Client: A leucine on one strand of this target meets the nanobody through both side-chain packing and a backbone hydrogen bond. The target is the UPF0102 protein OSH07_00420, from Alphaproteobacteria.

Target sequence: MTKTATTRATTTMARPDRRASERRGRFAETVAALYLNLKGYRIVARRFRSPLGEIDLVMRRGDMLVFVEVKARRTRDAAILAITPAARDRLIRAAKSFIGRHPETAGLALRFDIVAILPRRLPHHIVDAFARDR

Starting nanobody: QLQLVESGGGLVQAGGSLRLSCTASGFTYNMGWFRQGPGKEREFVASISRKGGRTYYADSVKGRFTISRDNAKNTLYLQMNSLKSEDTAVYYCAAGRYWLVGSSDFVDYWGKGTRVTVSS

Here is the predicted structure of the unmutated complex.
Amino acid sequence: MTKTATTRATTTMARPDRRASERRGRFAETVAALYLNLKGYRIVARRFRSPLGEIDLVMRRGDMLVFVEVKARRTRDAAILAITPAARDRLIRAAKSFIGRHPETAGLALRFDIVAILPRRLPHHIVDAFARDR
Amino acid sequence: QLQLVESGGGLVQAGGSLRLSCTASGFTYNMGWFRQGPGKEREFVASISRKGGRTYYADSVKGRFTISRDNAKNTLYLQMNSLKSEDTAVYYCAAGRYWLVGSSDFVDYWGKGTRVTVSS
């Protein structure tokens, strides 16, 4: 008769697992923002959400507006594998929603970057990760 | 609203030159050229910021093509030198408030296109 506690813990632990995942995501975004800030980027927005999609960080340096996806991955290769046409299209749609709500950004050049947060290593910043139509 | 009218297309021998123009009917922000070859998707060629201070080129045309603009005349130009058969395409003028280098995703207005044919 050893199953009851395990079953109930599994059922009730969904909430703690979600909170732990949320904290890890917020930590990764904070690390990425700090790292980019040290590289001369300023924070414009964090965790922008819209019906068309979400953007982890919106950063600016000079006349460049940079939309950043933050990936907490075990390896650099796993972060690079997340660079897909579908991810690009979703990020472009979310960026269109952002600039539609921020007309003061008119005239800026746009760029999409990835920052991978790796265990026990400096962040890996992939500049222009979704460079162009192929 | 904004109308973009391309001109200057035509038939030209490989190695030759051609100058495209695009006249805008009103104020524009950023402008650029895209092209669509036979059986291909539309691709980025070159772009220029609204003030003319920043230009970008696709790798395939860098060094051969020069984009410029005359804001007093609301006209965009593409000087195409050392033309190759691969440059054969319909060339489209594009304008937008924003620009993502290499992408059509932020283009607000398109021209009708002008045909360029490069013969061997």

How does the binder sit around that leucine?

Consultant: That is target Leu110, numbering each chain sequentially rather than by an antibody scheme. The binder's CDR3 loop lies against it and reaches the neighbouring helix, which carries target Arg88, Ile92, Lys96 and Ile99. All structures and binding changes here are computed, not measured.

Client: Does Arg54Ser in the binder compromise binding relative to the start?

Consultant: No, it is a predicted improvement and becomes the baseline. Binder Arg54 forms a salt bridge with target Asp63, whereas serine makes no lasting contact in this mutant. Elsewhere, binder Tyr29 settles against target Ala106 and Gly107, so shedding the long side chain may let the nanobody seat better.

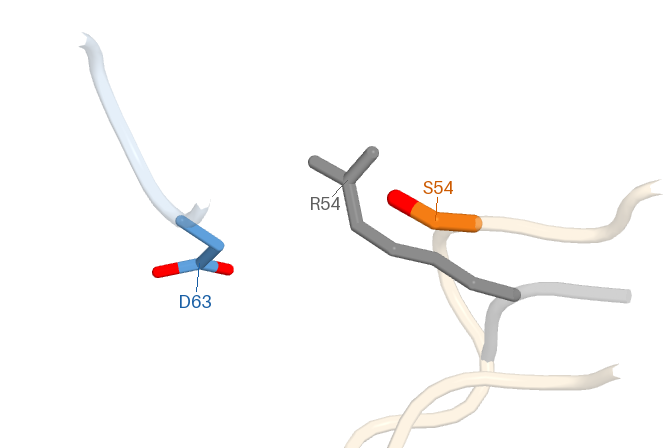
Arg54Ser beside target Asp63, with the old side chain gray, the new one orange and the target blue. Dashes in these pictures mark polar contacts in a single prediction; the description keeps to bonds found in a majority of the models.

Client: Suppose Tyr98Leu is introduced. What happens to binding?

Consultant: It is expected to weaken sharply, so the baseline stays. Binder Tyr98 rests against target Ile99, Thr105, Ala106 and Leu110, hydrogen-bonding to Thr105 and the Ala106 backbone. Leucine's side chain cannot form those bonds, which may be why the mutant has no reliable placement.

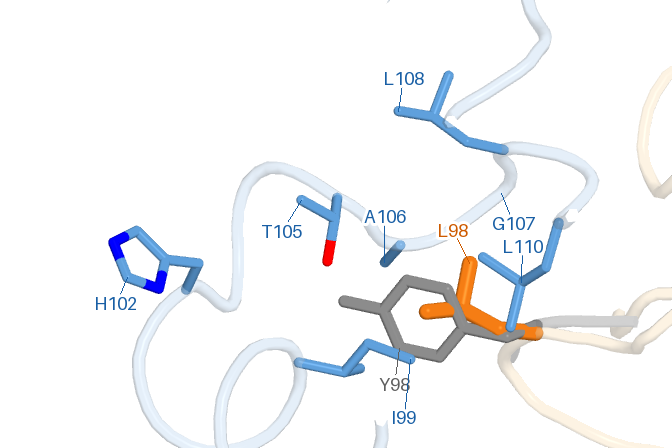
Tyr98Leu with target Ile99, Thr105, Ala106 and Leu110.

Client: Is Tyr98Ile a stronger or weaker binder than the baseline?

Consultant: Much weaker in the prediction, and it is dropped. Again no convincing complex emerges. Isoleucine is shaped differently from leucine but is equally nonpolar, suggesting that hydrophobic bulk cannot replace tyrosine's hydrogen bonds.

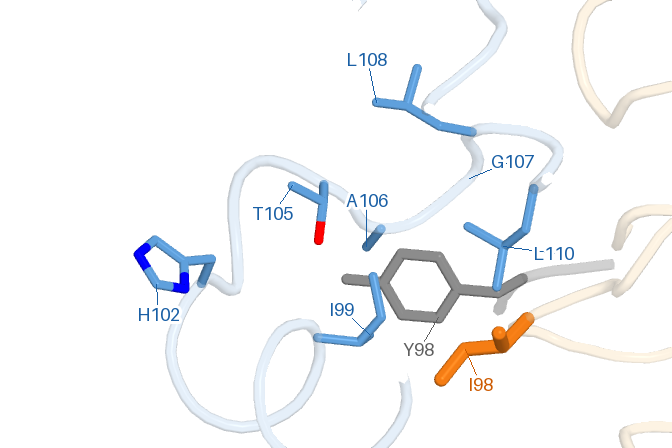
Tyr98Ile with target Ile99, Thr105, Ala106 and Leu110.

Client: Is binding preserved in Tyr29Leu?

Consultant: No, predicted binding is greatly reduced, so tyrosine stays. Binder Tyr29 lies on target Ala106 and Gly107, while leucine keeps no consistent contact. A broad ring probably covers these small loop residues better than a shorter, branched side chain.

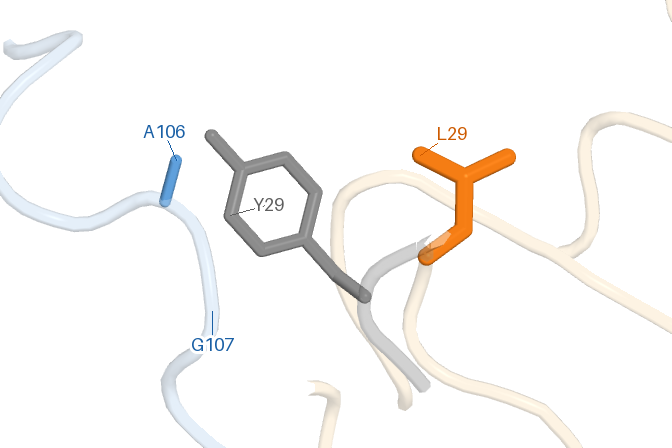
Tyr29Leu with target Ala106 and Gly107.

Client: Up, down or flat: how does Ser103Lys affect binding?

Consultant: Far down, as modelled, and serine is kept. Binder Ser103 only grazes target Arg88, yet with lysine the binder's position becomes uncertain. A long, positive side chain may repel that arginine or disturb its salt bridge with binder Asp105.

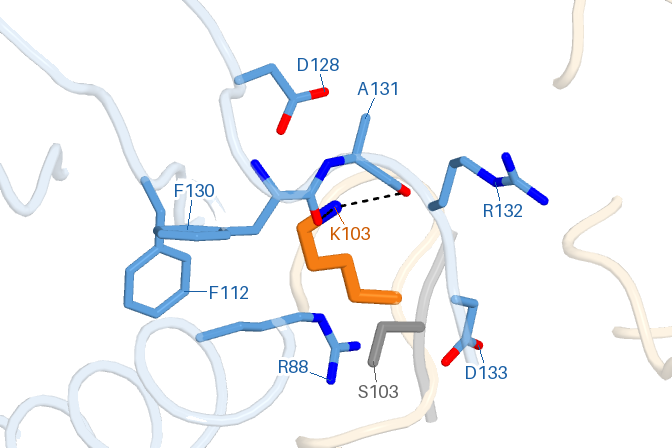
Ser103Lys with target Arg88, Phe112 and Asp128.

Client: Does Trp99Val compromise binding?

Consultant: Yes, it is predicted to, and the baseline stands. Binder Trp99 makes a backbone-to-backbone hydrogen bond with target Leu110. Valine bonds to the backbone of target Leu108 instead and touches Leu108 and Ala109. Binder Tyr56 and Phe106 gain contacts, but binder Tyr29 leaves target Ala106 and Gly107, and binder Leu100 leaves target Leu110. The shifted pairing seems to cost more than it returns.

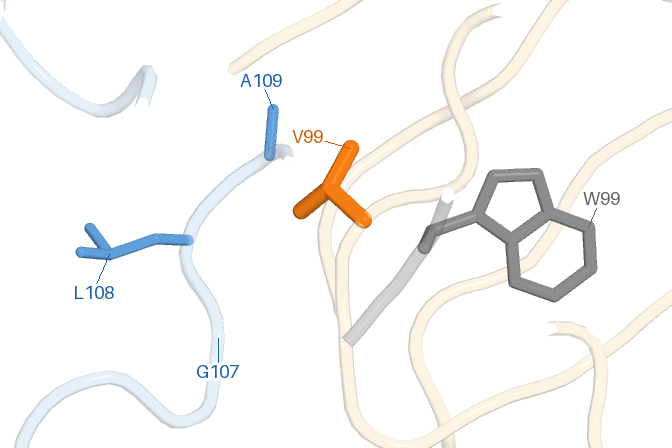
Trp99Val with target Gly107, Leu108 and Ala109.

Client: Suppose the binder takes Tyr98Asn. What happens?

Consultant: Binding is expected to improve, and this mutant becomes the baseline. Asparagine keeps the packing against target Ile99 and Leu110, and trades tyrosine's hydrogen bonds for ones to the backbones of target Thr105 and Leu108. Binder Arg97 also gains bonds to target Thr105 and the backbones of target Ile99 and His102. The compact amide plausibly satisfies the target backbone while letting its neighbour move in.

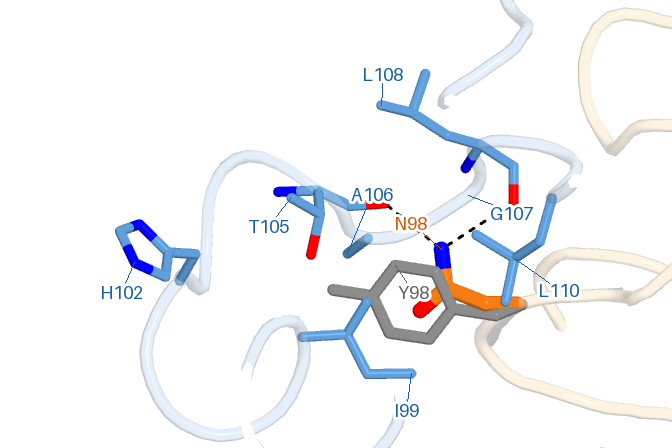
Tyr98Asn with target Ile99, Thr105, Leu108 and Leu110.

Client: Is Phe106Ser stronger or weaker than that baseline?

Consultant: Far weaker by prediction, so phenylalanine remains. Its ring sits among target Ile92, Ala95, Lys96 and Ile99 on the helix and Leu110 and Phe112 on the strand. Serine yields no dependable complex, presumably because a small polar group leaves this largely hydrophobic groove unfilled.

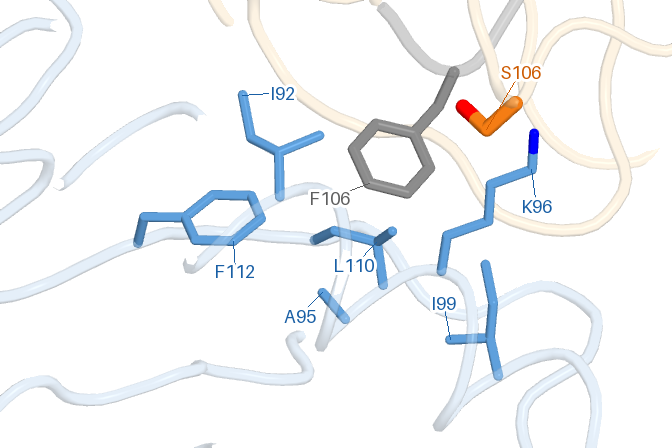
Phe106Ser with target Ile92, Ala95, Lys96, Ile99, Leu110 and Phe112.

Client: Does Arg97Trp preserve binding?

Consultant: No, computed binding falls steeply, and arginine stays. Besides its hydrogen bonds to target Ile99, His102 and Thr105, binder Arg97 touches target Ala106 and pairs backbones with Gly107. The tryptophan mutant cannot be placed with confidence. Arginine's flexible, donor-rich side chain suits the carbonyls exposed near a helix end, which a rigid indole probably cannot satisfy.

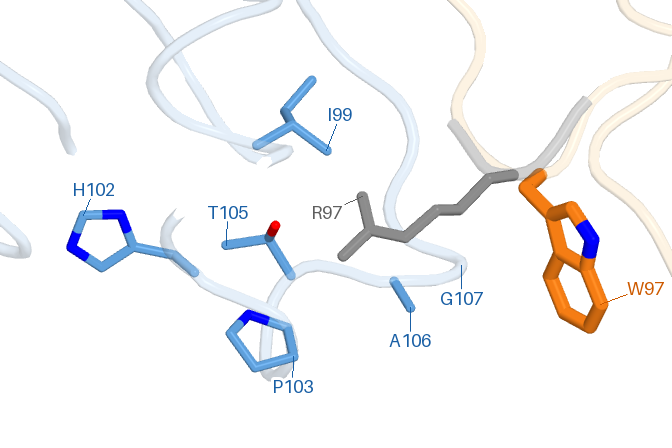
Arg97Trp with target Ile99, His102, Thr105, Ala106 and Gly107.

Client: Up, down or flat for Trp99Leu?

Consultant: Up, in the prediction, making this the baseline. Leucine keeps the backbone bond to target Leu110. Binder Asn30 moves its hydrogen bond from the backbone of target Gly107 to that of Leu108 while resting on Gly107, and binder Ser49 gains a bond to target Asp63. The substituted residue's own contact is unchanged, so the benefit is probably indirect.

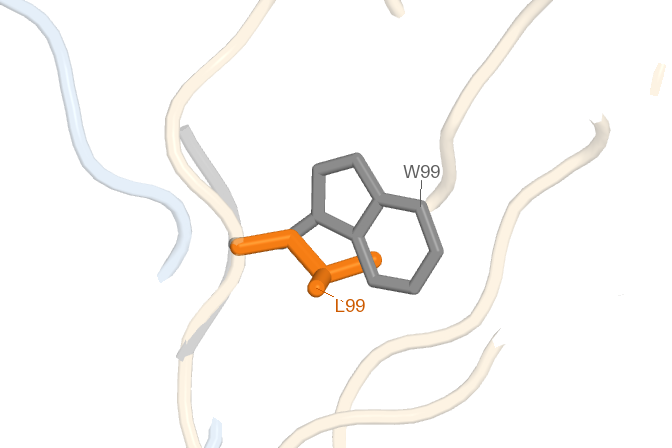
Trp99Leu, with no target residue near enough to draw.

Client: Does Leu99Ile compromise binding relative to that?

Consultant: Yes, modelled binding weakens, so leucine is retained. The backbone bond to target Leu110 survives, but binder Gly53 loses its bond to target Asp63 and binder Val101 comes off target Arg111, despite new packing by binder Tyr56 and Phe106. Isoleucine and valine both branch next to the backbone, which may shift this stretch of the loop unfavorably.

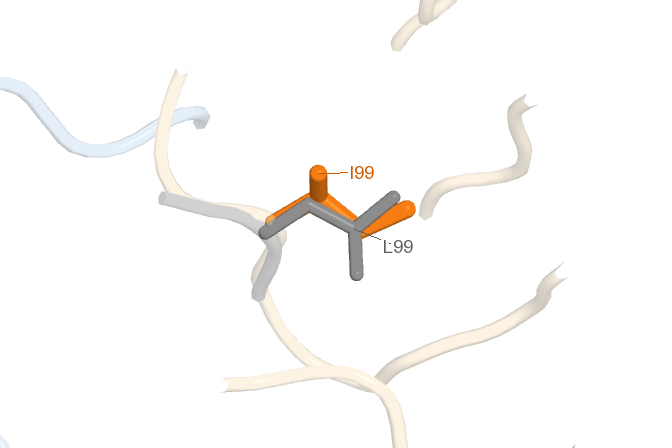
Leu99Ile, with no target residue near enough to draw.

Client: Suppose Asn98Tyr puts the tyrosine back. What then?

Consultant: Binding is expected to weaken greatly, and asparagine stays. Tyrosine recovers its earlier contacts, but binder Arg97 loses its hydrogen bonds to target Ile99, His102 and Thr105. This supports the idea that the two binder positions work together: the larger residue touches more of the target itself, at its neighbour's expense.

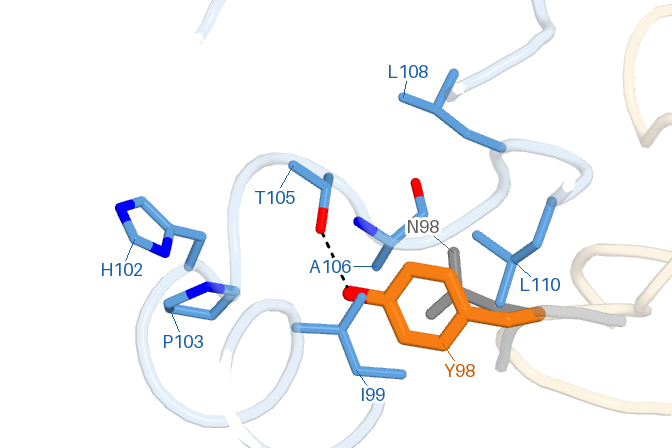
Asn98Tyr with target Ile99, His102, Thr105, Ala106 and Leu110.

Client: Is Asn98Asp stronger or weaker than the baseline?

Consultant: Much weaker, as computed, and it is set aside. No trustworthy bound arrangement appears. Aspartate is about asparagine's size, but cannot donate hydrogen bonds to the backbones of target Thr105 and Leu108, and would bring negative charge near their carbonyls. A need for a donor also fits tyrosine faring better than leucine or isoleucine.

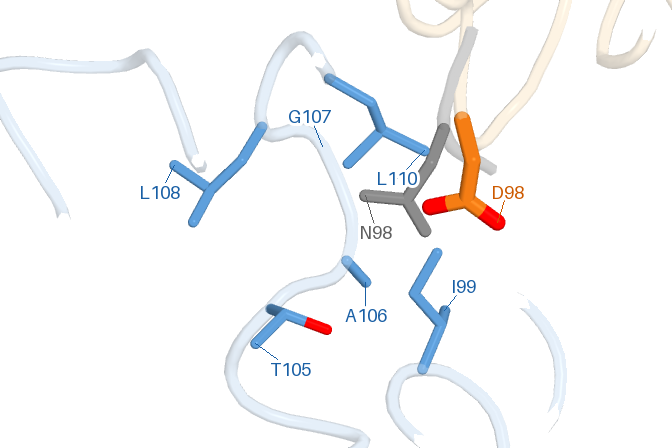
Asn98Asp with target Ile99, Thr105, Leu108 and Leu110.

Client: Is binding preserved in Tyr29Lys?

Consultant: No, it is predicted to drop a long way, so the baseline holds. Like leucine, lysine loses the hold on target Ala106 and Gly107. With both a nonpolar and a charged replacement falling short, tyrosine's flat ring looks like the useful feature.

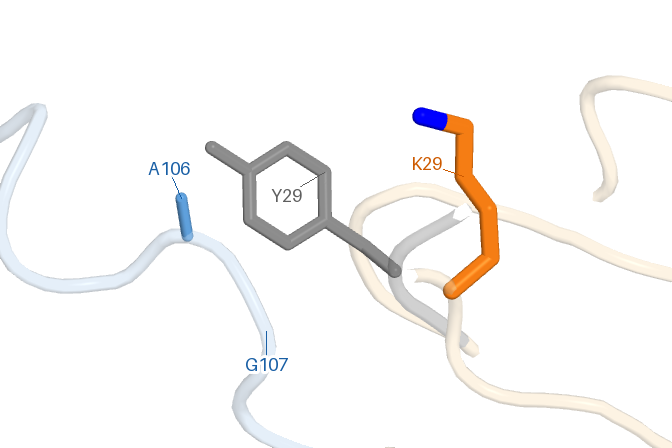
Tyr29Lys with target Ala106 and Gly107.

Client: Does Val101Gly send binding up or down, or leave it flat?

Consultant: Sharply down in the model, and valine is kept. Binder Val101 pairs backbones with target Leu110 and leans on target Arg111, whereas the glycine mutant has no well-defined fit. Glycine removes the side-chain packing and may leave the backbone too flexible to hold that pairing.

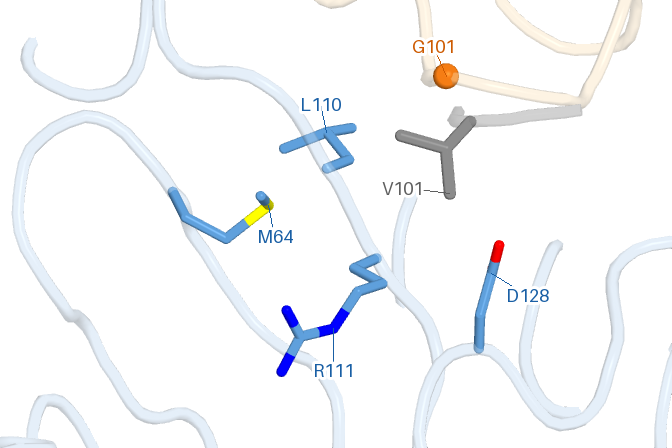
Val101Gly with target Met64, Leu110 and Arg111.

Client: Does Tyr56Lys compromise binding?

Consultant: No, predicted binding about matches the baseline, which stays unchanged. Binder Tyr56 touches and hydrogen-bonds to target Asp128. Lysine forms a salt bridge there instead, and binder Val101 picks up target Met64. One polar interaction apparently stands in for the other.

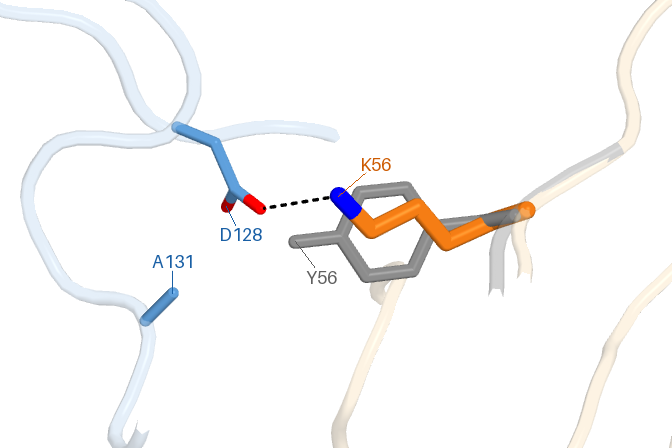
Tyr56Lys with target Asp128 and Ala131.

Client: Which design comes out best overall?

Consultant: Arg54Ser/Tyr98Asn/Trp99Leu, which is predicted to bind far better than the start and has a confidently modelled interface.

Its sequence: QLQLVESGGGLVQAGGSLRLSCTASGFTYNMGWFRQGPGKEREFVASISRKGGSTYYADSVKGRFTISRDNAKNTLYLQMNSLKSEDTAVYYCAAGRNLLVGSSDFVDYWGKGTRVTVSS

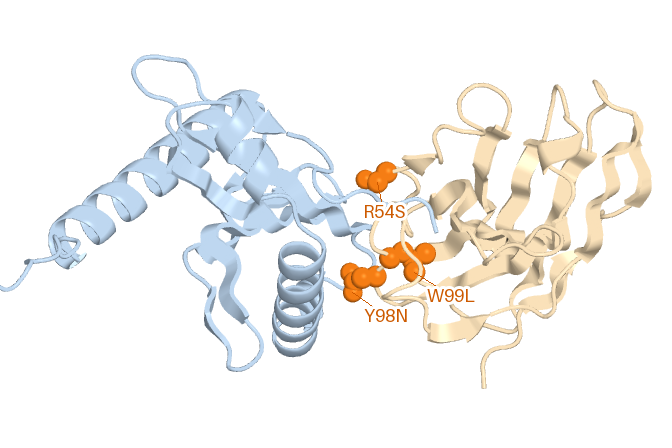
The final complex, target pale blue and binder pale orange, with the Arg54Ser/Tyr98Asn/Trp99Leu side chains as orange spheres.

Client: What does this target want from a binder?

Consultant: The predictions favor a CDR3 that satisfies the target's exposed backbone and fills its hydrophobic groove. Binder Arg97 and a small neutral donor, Asn98, bond around the helix end and the following loop. Binder Leu99 and Val101 pair with the backbone of target Leu110, while binder Leu100 and Phe106 supply nonpolar packing.

Around that core, they favor binder Tyr29 over target Ala106 and Gly107, binder Ser103 and Asp105 facing target Arg88, and serine rather than arginine at binder position 54. Binder position 56 accepts tyrosine or lysine opposite target Asp128.

In the binder, they argue against aliphatic or acidic residues at 98, valine or isoleucine at 99, tryptophan at 97 and lysine at 103, and against giving up the rings at 29 and 106 or the side chain at 101.